User: My target is a Rieske domain-containing protein from Flavobacteriia: MIKKTACLLLFSLLLNCSDTTNLANCIRSFNVSVVTDLNNPSLINAQTPGGFAELAGGNKGILLFNKNGTDFVAFDRFCPSNDCTTPMIFENRLLKCSCDDGTYSVDFGGAPQKDGFDCPAIEYRVTKNGSSIRISNF
My starting nanobody is: QVQLVESGGGLVQAGGSLRLSCAASGSTSSPDAMGWYRQAPGKQRDFLAVIRLKGSAYYADSVKGRFTISRDNAKNTAYLQMNSLKVEDTAVYYCAALTLGGDPYLYWGQGTQVTVSS

Backbone model:
């Protein structure tokens, strides 16, 4: 009797956590450290709010996105379901896979936006010192 | 067109709990995703959690296990249950909503203050 009641309570807690348990199976990038400069002409479109640039590095390349003119986020262009050989395309603040329906929000930490997708886009830390930009996961 | 109003902020002792609400209005359909951010004085606005229209949720590592996001689509309201609060959780908490349509648009609330005292 008491054991069954405890199991029901734990089951309710597990239901709340079950939406995140698939994260343990998600592909993680190897160690990445990319240094660049906002004055590089290839980054011209990343200098404005809402703008972005695509950089070499990581698993399938790196998206650098300018949130608000001073703050940046960076994501690997690797499709999180590991079923695409091509990098994700960036449109309207979303990273989109070309070979499945995976869609990932750069505004929400790379979170998948459609049901059936559990793994987020791989996010990198962005540190800025003047115009110098470092993108890393260590 | 979407307006977001946060409520439920306030002062709470460390170890305590607080539940934030975010009501979305001004649209005929529910937002495709609703989420929470926070901003401590002098810091960037940090992502905390997001919940999709169908109920799947994703959390930043800093709050996993302590915070739970949920939503009521009939009321167009998202909730953030915050447990085991720490002084470091002191911040202004912002609701955000994403509508997908042809051009995605991100809406922000005005924020609600949460203060955790030791």
């Amino acid at each position: 009797m008491i054991k069954k009641t405890a199991c029901l309570l734990l089951f309710s807690l597990l239901l709340n956590c079950s939406d995140t348990t698939n994260l343990a199976n998600c592909i993680r990038s190897f160690n990445v450290s990319v240094v660049t400069d906002l004055n590089n002409p290839s980054l011209i479109n990343a200098q404005t709010p809402g703008g972005f640039a695509e950089l070499a590095g990581g698993n399938k390349g790196i998206l650098l996105f300018n949130k608000n003119g001073t703050d940046f986020v960076a994501f690997d262009r690797f499709c999180p379901s590991n079923d695409c050989t091509t990098p994700m395309i960036f449109e309207n603040r979303l990273l989109k896979c070309s070979c499945d329906d995976g869609t990932y929000s750069v505004d929400f930490g790379g979170a998948p936006q459609k049901d059936g997708f559990d793994c987020p886009a791989i996010e990198y830390r962005v540190t800025k010192n003047g115009s110098s930009i470092r993108i890393s996961n260590f | 067109q979407v307006q977001l109003v946060e409520s439920g902020g306030g002062l709470v002792q460390a170890g305590g709990s607080l539940r934030l609400s975010c009501a979305a209005s001004g649209s005929t359909s529910s937002p495709d995703a609703m989420g929470w951010y926070r901003q401590a004085p002098g810091k960037q606005r940090d992502f905390l959690a997001v919940i999709r229209l169908k109920g799947s949720a994703y959390y930043a590592d800093s709050v996993k296990g302590r915070f739970t996001i949920s939503r009521d689509n009939a009321k167009n309201t998202a909730y953030l249950q915050m447990n085991s609060l720490k002084v470091e959780d002191t911040a202004v908490y912002y609701c955000a909503a994403l509508t997908l349509g042809g051009d995605p648009y991100l809406y922000w609330g005005q924020g609600t203050q949460v203060t955790v005292s030791s």
How does it sit on the target?

Advisor: All structures and outcomes here are computed predictions, not measurements. Numbering runs sequentially along each chain, and residues are the nanobody's unless I call them the target's.

A33, Y37, F47, V50, A96, L98 and L106 surround target loop residue F108. In CDR2, R52 forms a salt bridge with target D115 and hydrogen-bonds to the target backbone at P112 and K114, while Y58 rests on target A111 and P120.

User: Should A33L, R52A and L98Q go into affinity maturation?

Advisor: Yes; they greatly boost predicted binding, making this the best design so far. L33 and Q98 still touch target F108, but L33 also reaches target Q113, and Q98's amide hydrogen-bonds to target S105 and Q113, which leucine's side chain cannot do. R52's contacts vanish, the pose shifts, and Y58 gains a hydrogen bond to the target's D118 backbone. No single mutation can take the credit.

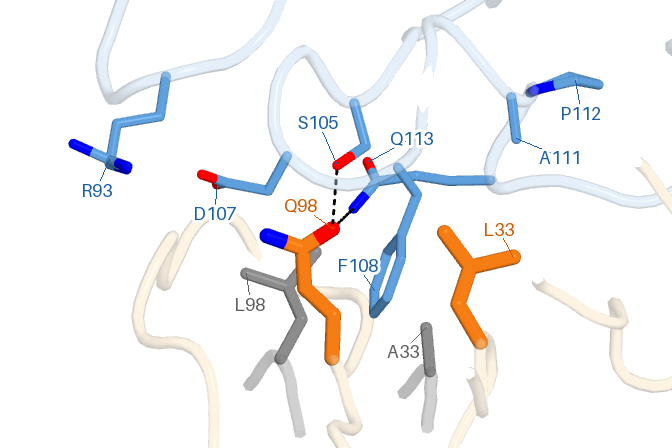
L98Q and A33L near target S105, F108 and Q113, with old side chains gray, new ones orange and target residues blue. In every panel, a dashed line is a polar contact in that particular model; the text goes by what most predictions agree on, which may be fewer bonds.

User: What's the binding outcome of S56T, A97D and Q98I?

Advisor: A large predicted reduction, with no reliable pose. Isoleucine cannot make Q98's hydrogen bonds, and D97 puts a charge near target F108; either could be responsible.

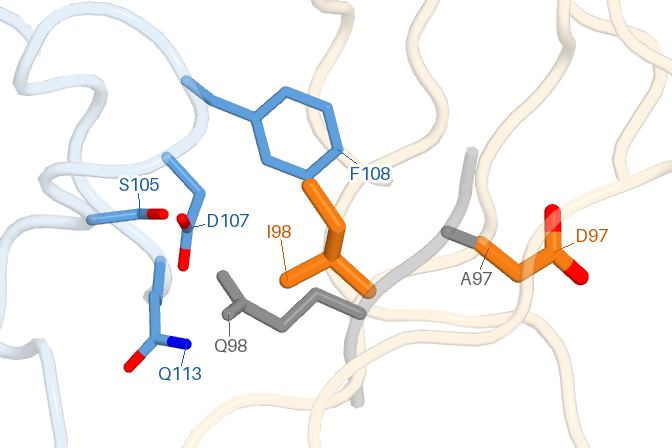
Q98I and A97D overlaid on the earlier pose, near target S105, F108 and Q113.

User: Is the binder worse after L53R, S56T and G101E?

Advisor: No, it is predicted to bind about the same, so they aren't kept. R53 grazes target D115, T56 trades target T21 for light contact with target D19 and D118, and E101 finds no steady partner. Q98 loses its hydrogen bond to target Q113.

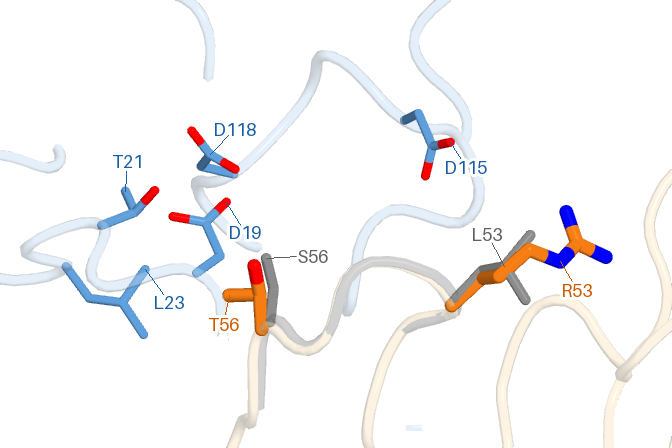
S56T and L53R near target T21, D115 and D118.

User: Should G35K, S56N and L100Y go forward?

Advisor: No; they severely undermine predicted binding and leave the pose uncertain. G35 lies just beside target F108, and L100 against target Q113 and K114, so larger side chains may not fit.

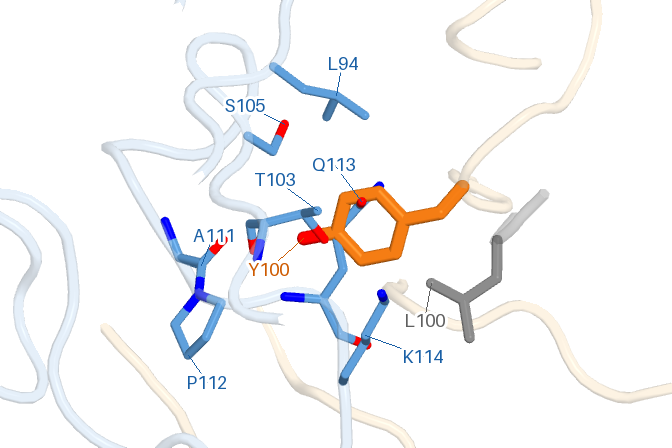
L100Y overlaid on the earlier pose, near target L94, Q113 and K114.

User: What comes of L33M, A52T and Y58F?

Advisor: A reduction in predicted binding. M33 adds contact with target A111, and T52 brushes target P112. F58 still packs but lacks tyrosine's hydroxyl and loses the hydrogen bond to the target's D118 backbone, a plausible cost.

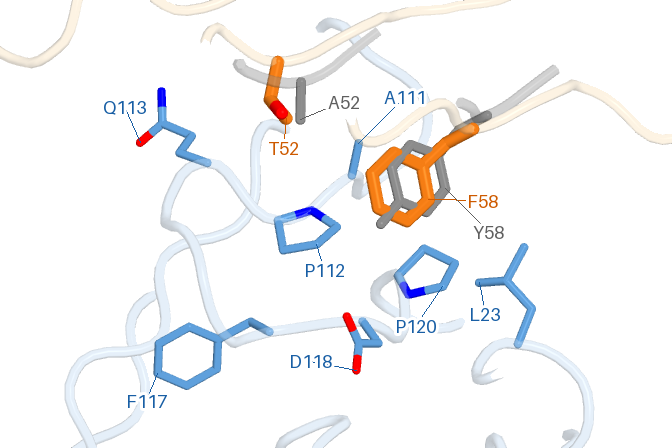
Y58F and A52T near target P112, D118 and P120.

User: Is the G55Q, L100T, L106P mutant worse than the best design so far?

Advisor: Yes, it is predicted to bind far worse. T100 loses target Q113 and K114, P106 loses target F108, and Q55 holds nothing steadily. The pose shifts, and Y58's hydrogen bond goes too. Proline may distort CDR3, though its effect isn't isolated.

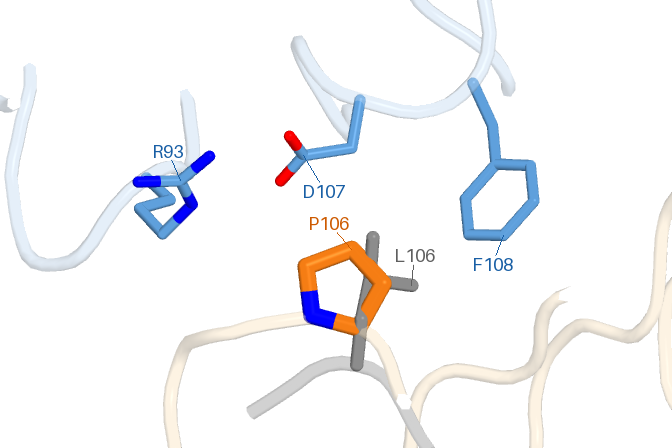
L106P near target R93, D107 and F108.

User: Should D32L and L53R be included?

Advisor: Optional; predicted binding is about unchanged, and they aren't carried forward. L32 settles against target Q113 and Q44 hydrogen-bonds to target N68, but L100 leaves target Q113 and K114, perhaps offsetting those gains. R53 has no steady contact.

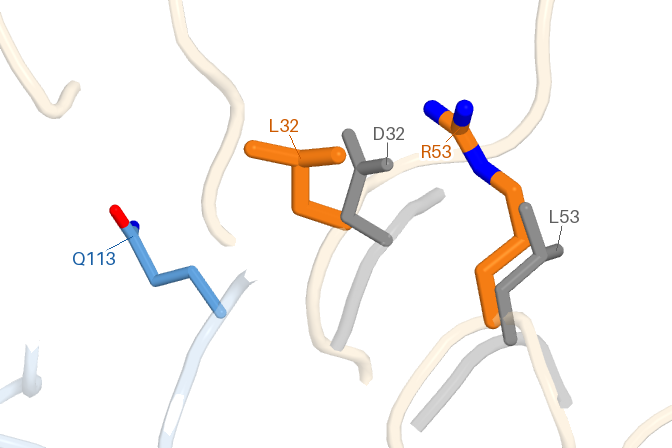
D32L and L53R with target Q113.

User: What's the outcome of Q98V, T99Y and L106Y?

Advisor: A steep fall in predicted binding, without a dependable pose. Valine removes Q98's hydrogen-bonding amide, and the tyrosines may crowd target Q113 and F108.

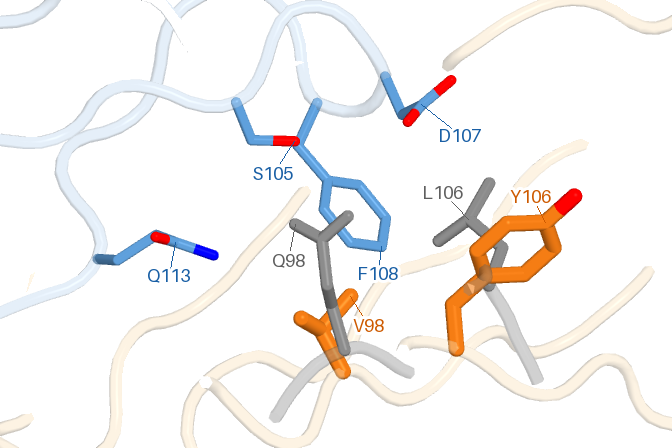
Q98V and L106Y overlaid on the earlier pose, near target S105, F108 and Q113.

User: Is binding worse after A96L, P104Y and L106Y?

Advisor: Yes, far worse in the prediction, with no clear pose. A96 and L106 touch target F108, and P104 touches target N92, so enlarging all three may overfill a close fit.

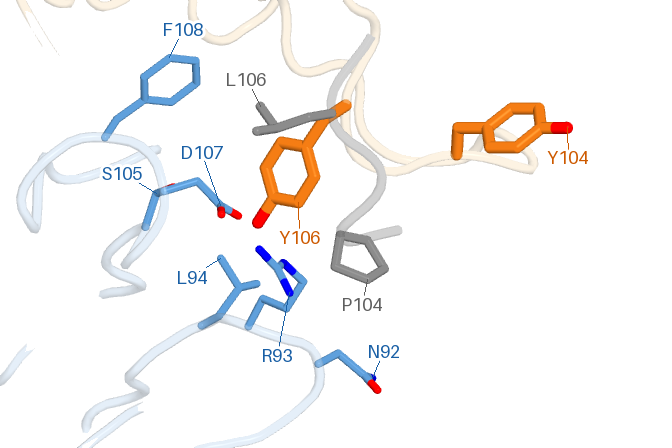
L106Y and P104Y overlaid on the earlier pose, near target N92, D107 and F108.

User: Should G55S, S56T and G102I go into maturation?

Advisor: No; predicted binding drops sharply. S55 and T56 lose target D19 and T21 respectively, while I102's backbone gains a hydrogen bond to target N92. These contacts don't explain so large a drop; the loops may need their flexible glycines.

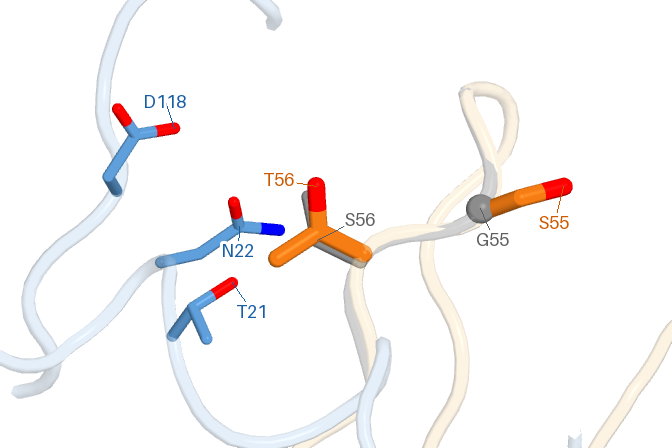
S56T and G55S near target T21, N22 and D118.

User: What's the outcome of just L53R and S56T?

Advisor: A predicted improvement, and this becomes the best design so far. R53 brings positive charge near target D115, T56 moves from target T21 to skim target L23 and D118, and K54 gains a hydrogen bond to the target's F117 backbone. The earlier mutant with this pair also carried G101E, which apparently cancels the benefit in that setting.

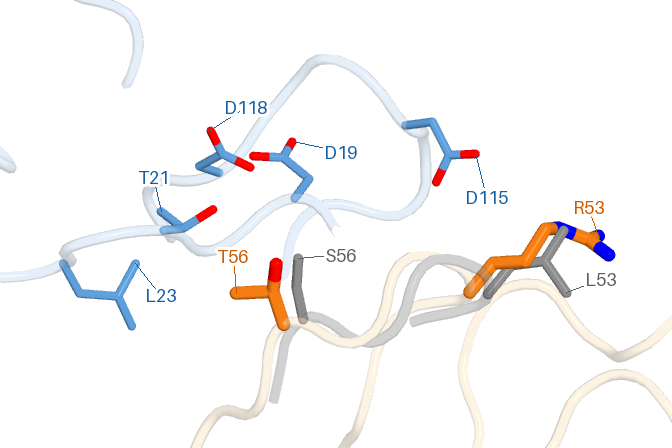
S56T and L53R near target L23, D115 and D118.

User: Is the binder worse after D32L, L100S and G101E?

Advisor: No, it is predicted to bind better, so all three join the best design so far. L32, like D32, only grazes target Q113. S100 gives up leucine's packing, while E101 now lies against the oppositely charged target K114. The G102 and D103 backbones hydrogen-bond to target Q113, and R53 forms a salt bridge with target D115. The smaller serine may let CDR3 resettle, which could explain why E101 fits here.

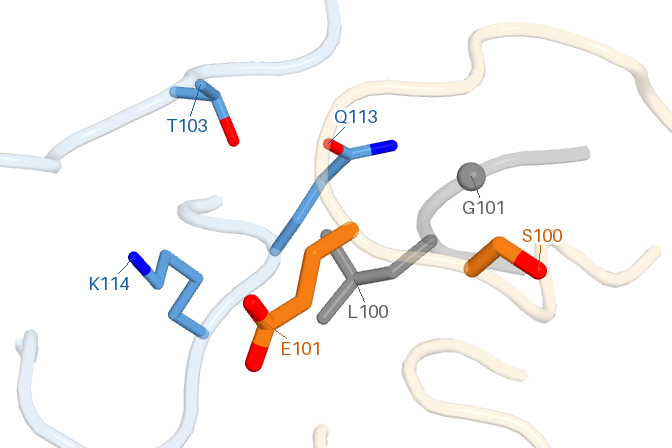
L100S and G101E near target T103, Q113 and K114.

User: Should L33G and D103K go forward?

Advisor: No; they badly weaken predicted binding, and no trustworthy pose emerges. Glycine removes the side chain touching target F108 and Q113. D103 bonds to target Q113 through its backbone, so reversing its charge might act indirectly.

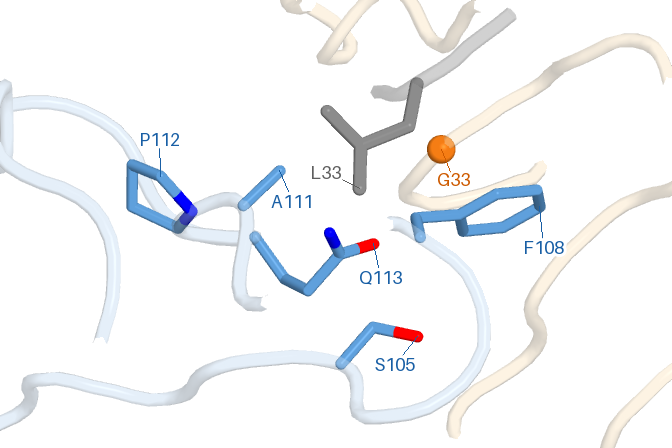
L33G overlaid on the earlier pose, near target F108 and Q113.

User: What do V50M and R53H do to binding?

Advisor: They cause a large predicted reduction. M50 keeps target F108 and adds target A111, but H53 replaces the salt bridge to target D115 with a hydrogen bond, and K54's hydrogen bonding moves from target F117 to target D115. Weaker charge pairing or crowding by methionine may be responsible.

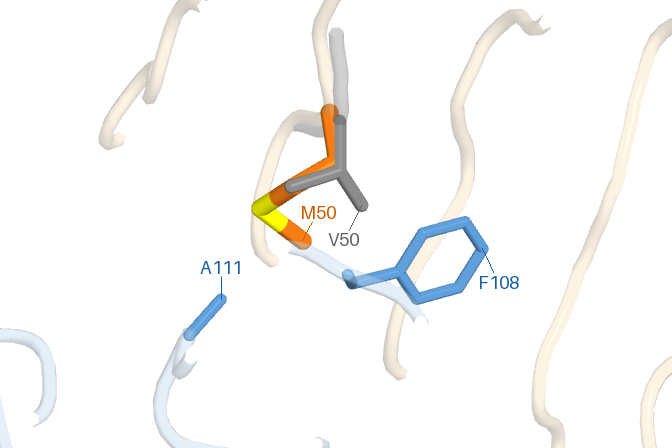
V50M near target F108 and A111.

User: Is the Y58I, S100Y, D103K mutant a worse binder?

Advisor: Yes, it is predicted to be much worse. I58 loses the tyrosine's contacts with target L23, P112 and D118. Y100 and K103 leave target Q113 for target L94 and N92, and both R53 and K54 lose their salt bridges, suggesting disruption across both loops.

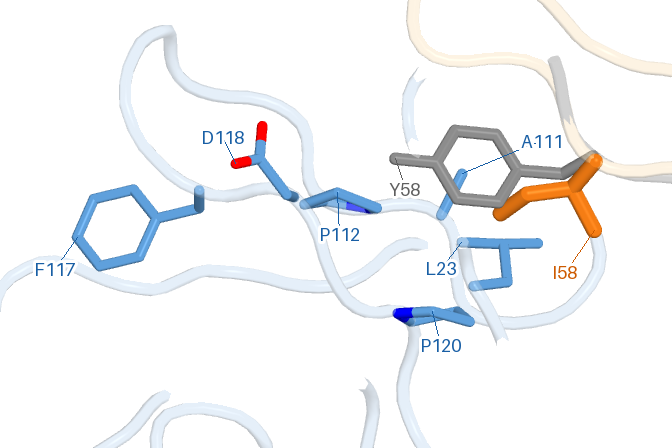
Y58I near target L23, P112, D118 and P120.

User: Should V50L and D103I be included?

Advisor: No; predicted binding suffers greatly, and the pose is unresolved. Leucine may crowd target F108 where valine fits, and isoleucine may disturb the backbone that meets target Q113.

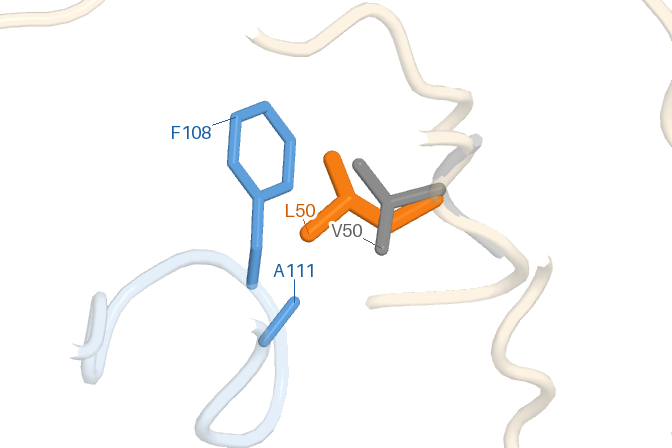
V50L overlaid on the earlier pose, near target F108 and A111.

User: What's the outcome of L33I and R53Y?

Advisor: A large loss of predicted binding. I33 keeps leucine's partners, but uncharged Y53 only brushes target D115. K54 loses its bonds to target F117 and D118, and Q98 its bond to target Q113. Those polar losses probably matter, and either mutation could contribute.

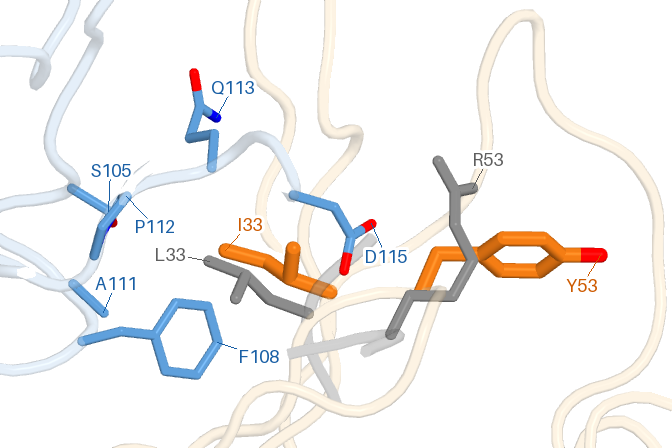
L33I and R53Y near target F108, Q113 and D115.

User: Which design is best overall, and what does this target want?

Advisor: The best carries D32L, A33L, R52A, L53R, S56T, L98Q, L100S and G101E. It has a confidently modelled interface and is predicted to bind far better than the start: QVQLVESGGGLVQAGGSLRLSCAASGSTSSPLLMGWYRQAPGKQRDFLAVIARKGTAYYADSVKGRFTISRDNAKNTAYLQMNSLKVEDTAVYYCAAQTSEGDPYLYWGQGTQVTVSS

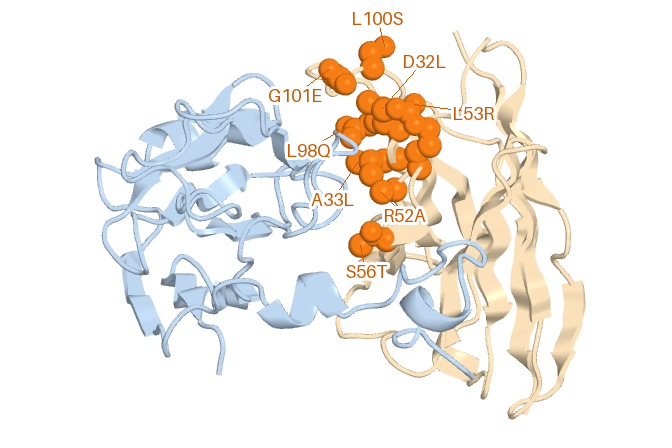
The final complex, with the target pale blue, the nanobody pale orange and side chains that differ from the start as orange spheres.

The predictions favor a snug, mostly hydrophobic pocket around target F108: aromatic Y37 and F47, aliphatic L33, V50 and L106, and small A96. Beside it, they favor Q98's amide for target S105 and Q113, and Y58's ring and hydroxyl for packing and bonding to the target backbone. Positive R53 and K54 pair with target D115 and D118. In CDR3, small S100 accompanies E101 against target K114 and backbone hydrogen bonds to target Q113.

They disfavor adding bulk at 35, 50, 96 or 106, replacing L33 or Y58, making 98 hydrophobic, removing R53's charge, and substituting D103 or the glycines at 55 and 102. Because these mutations come in groups, each individual warning is an inference.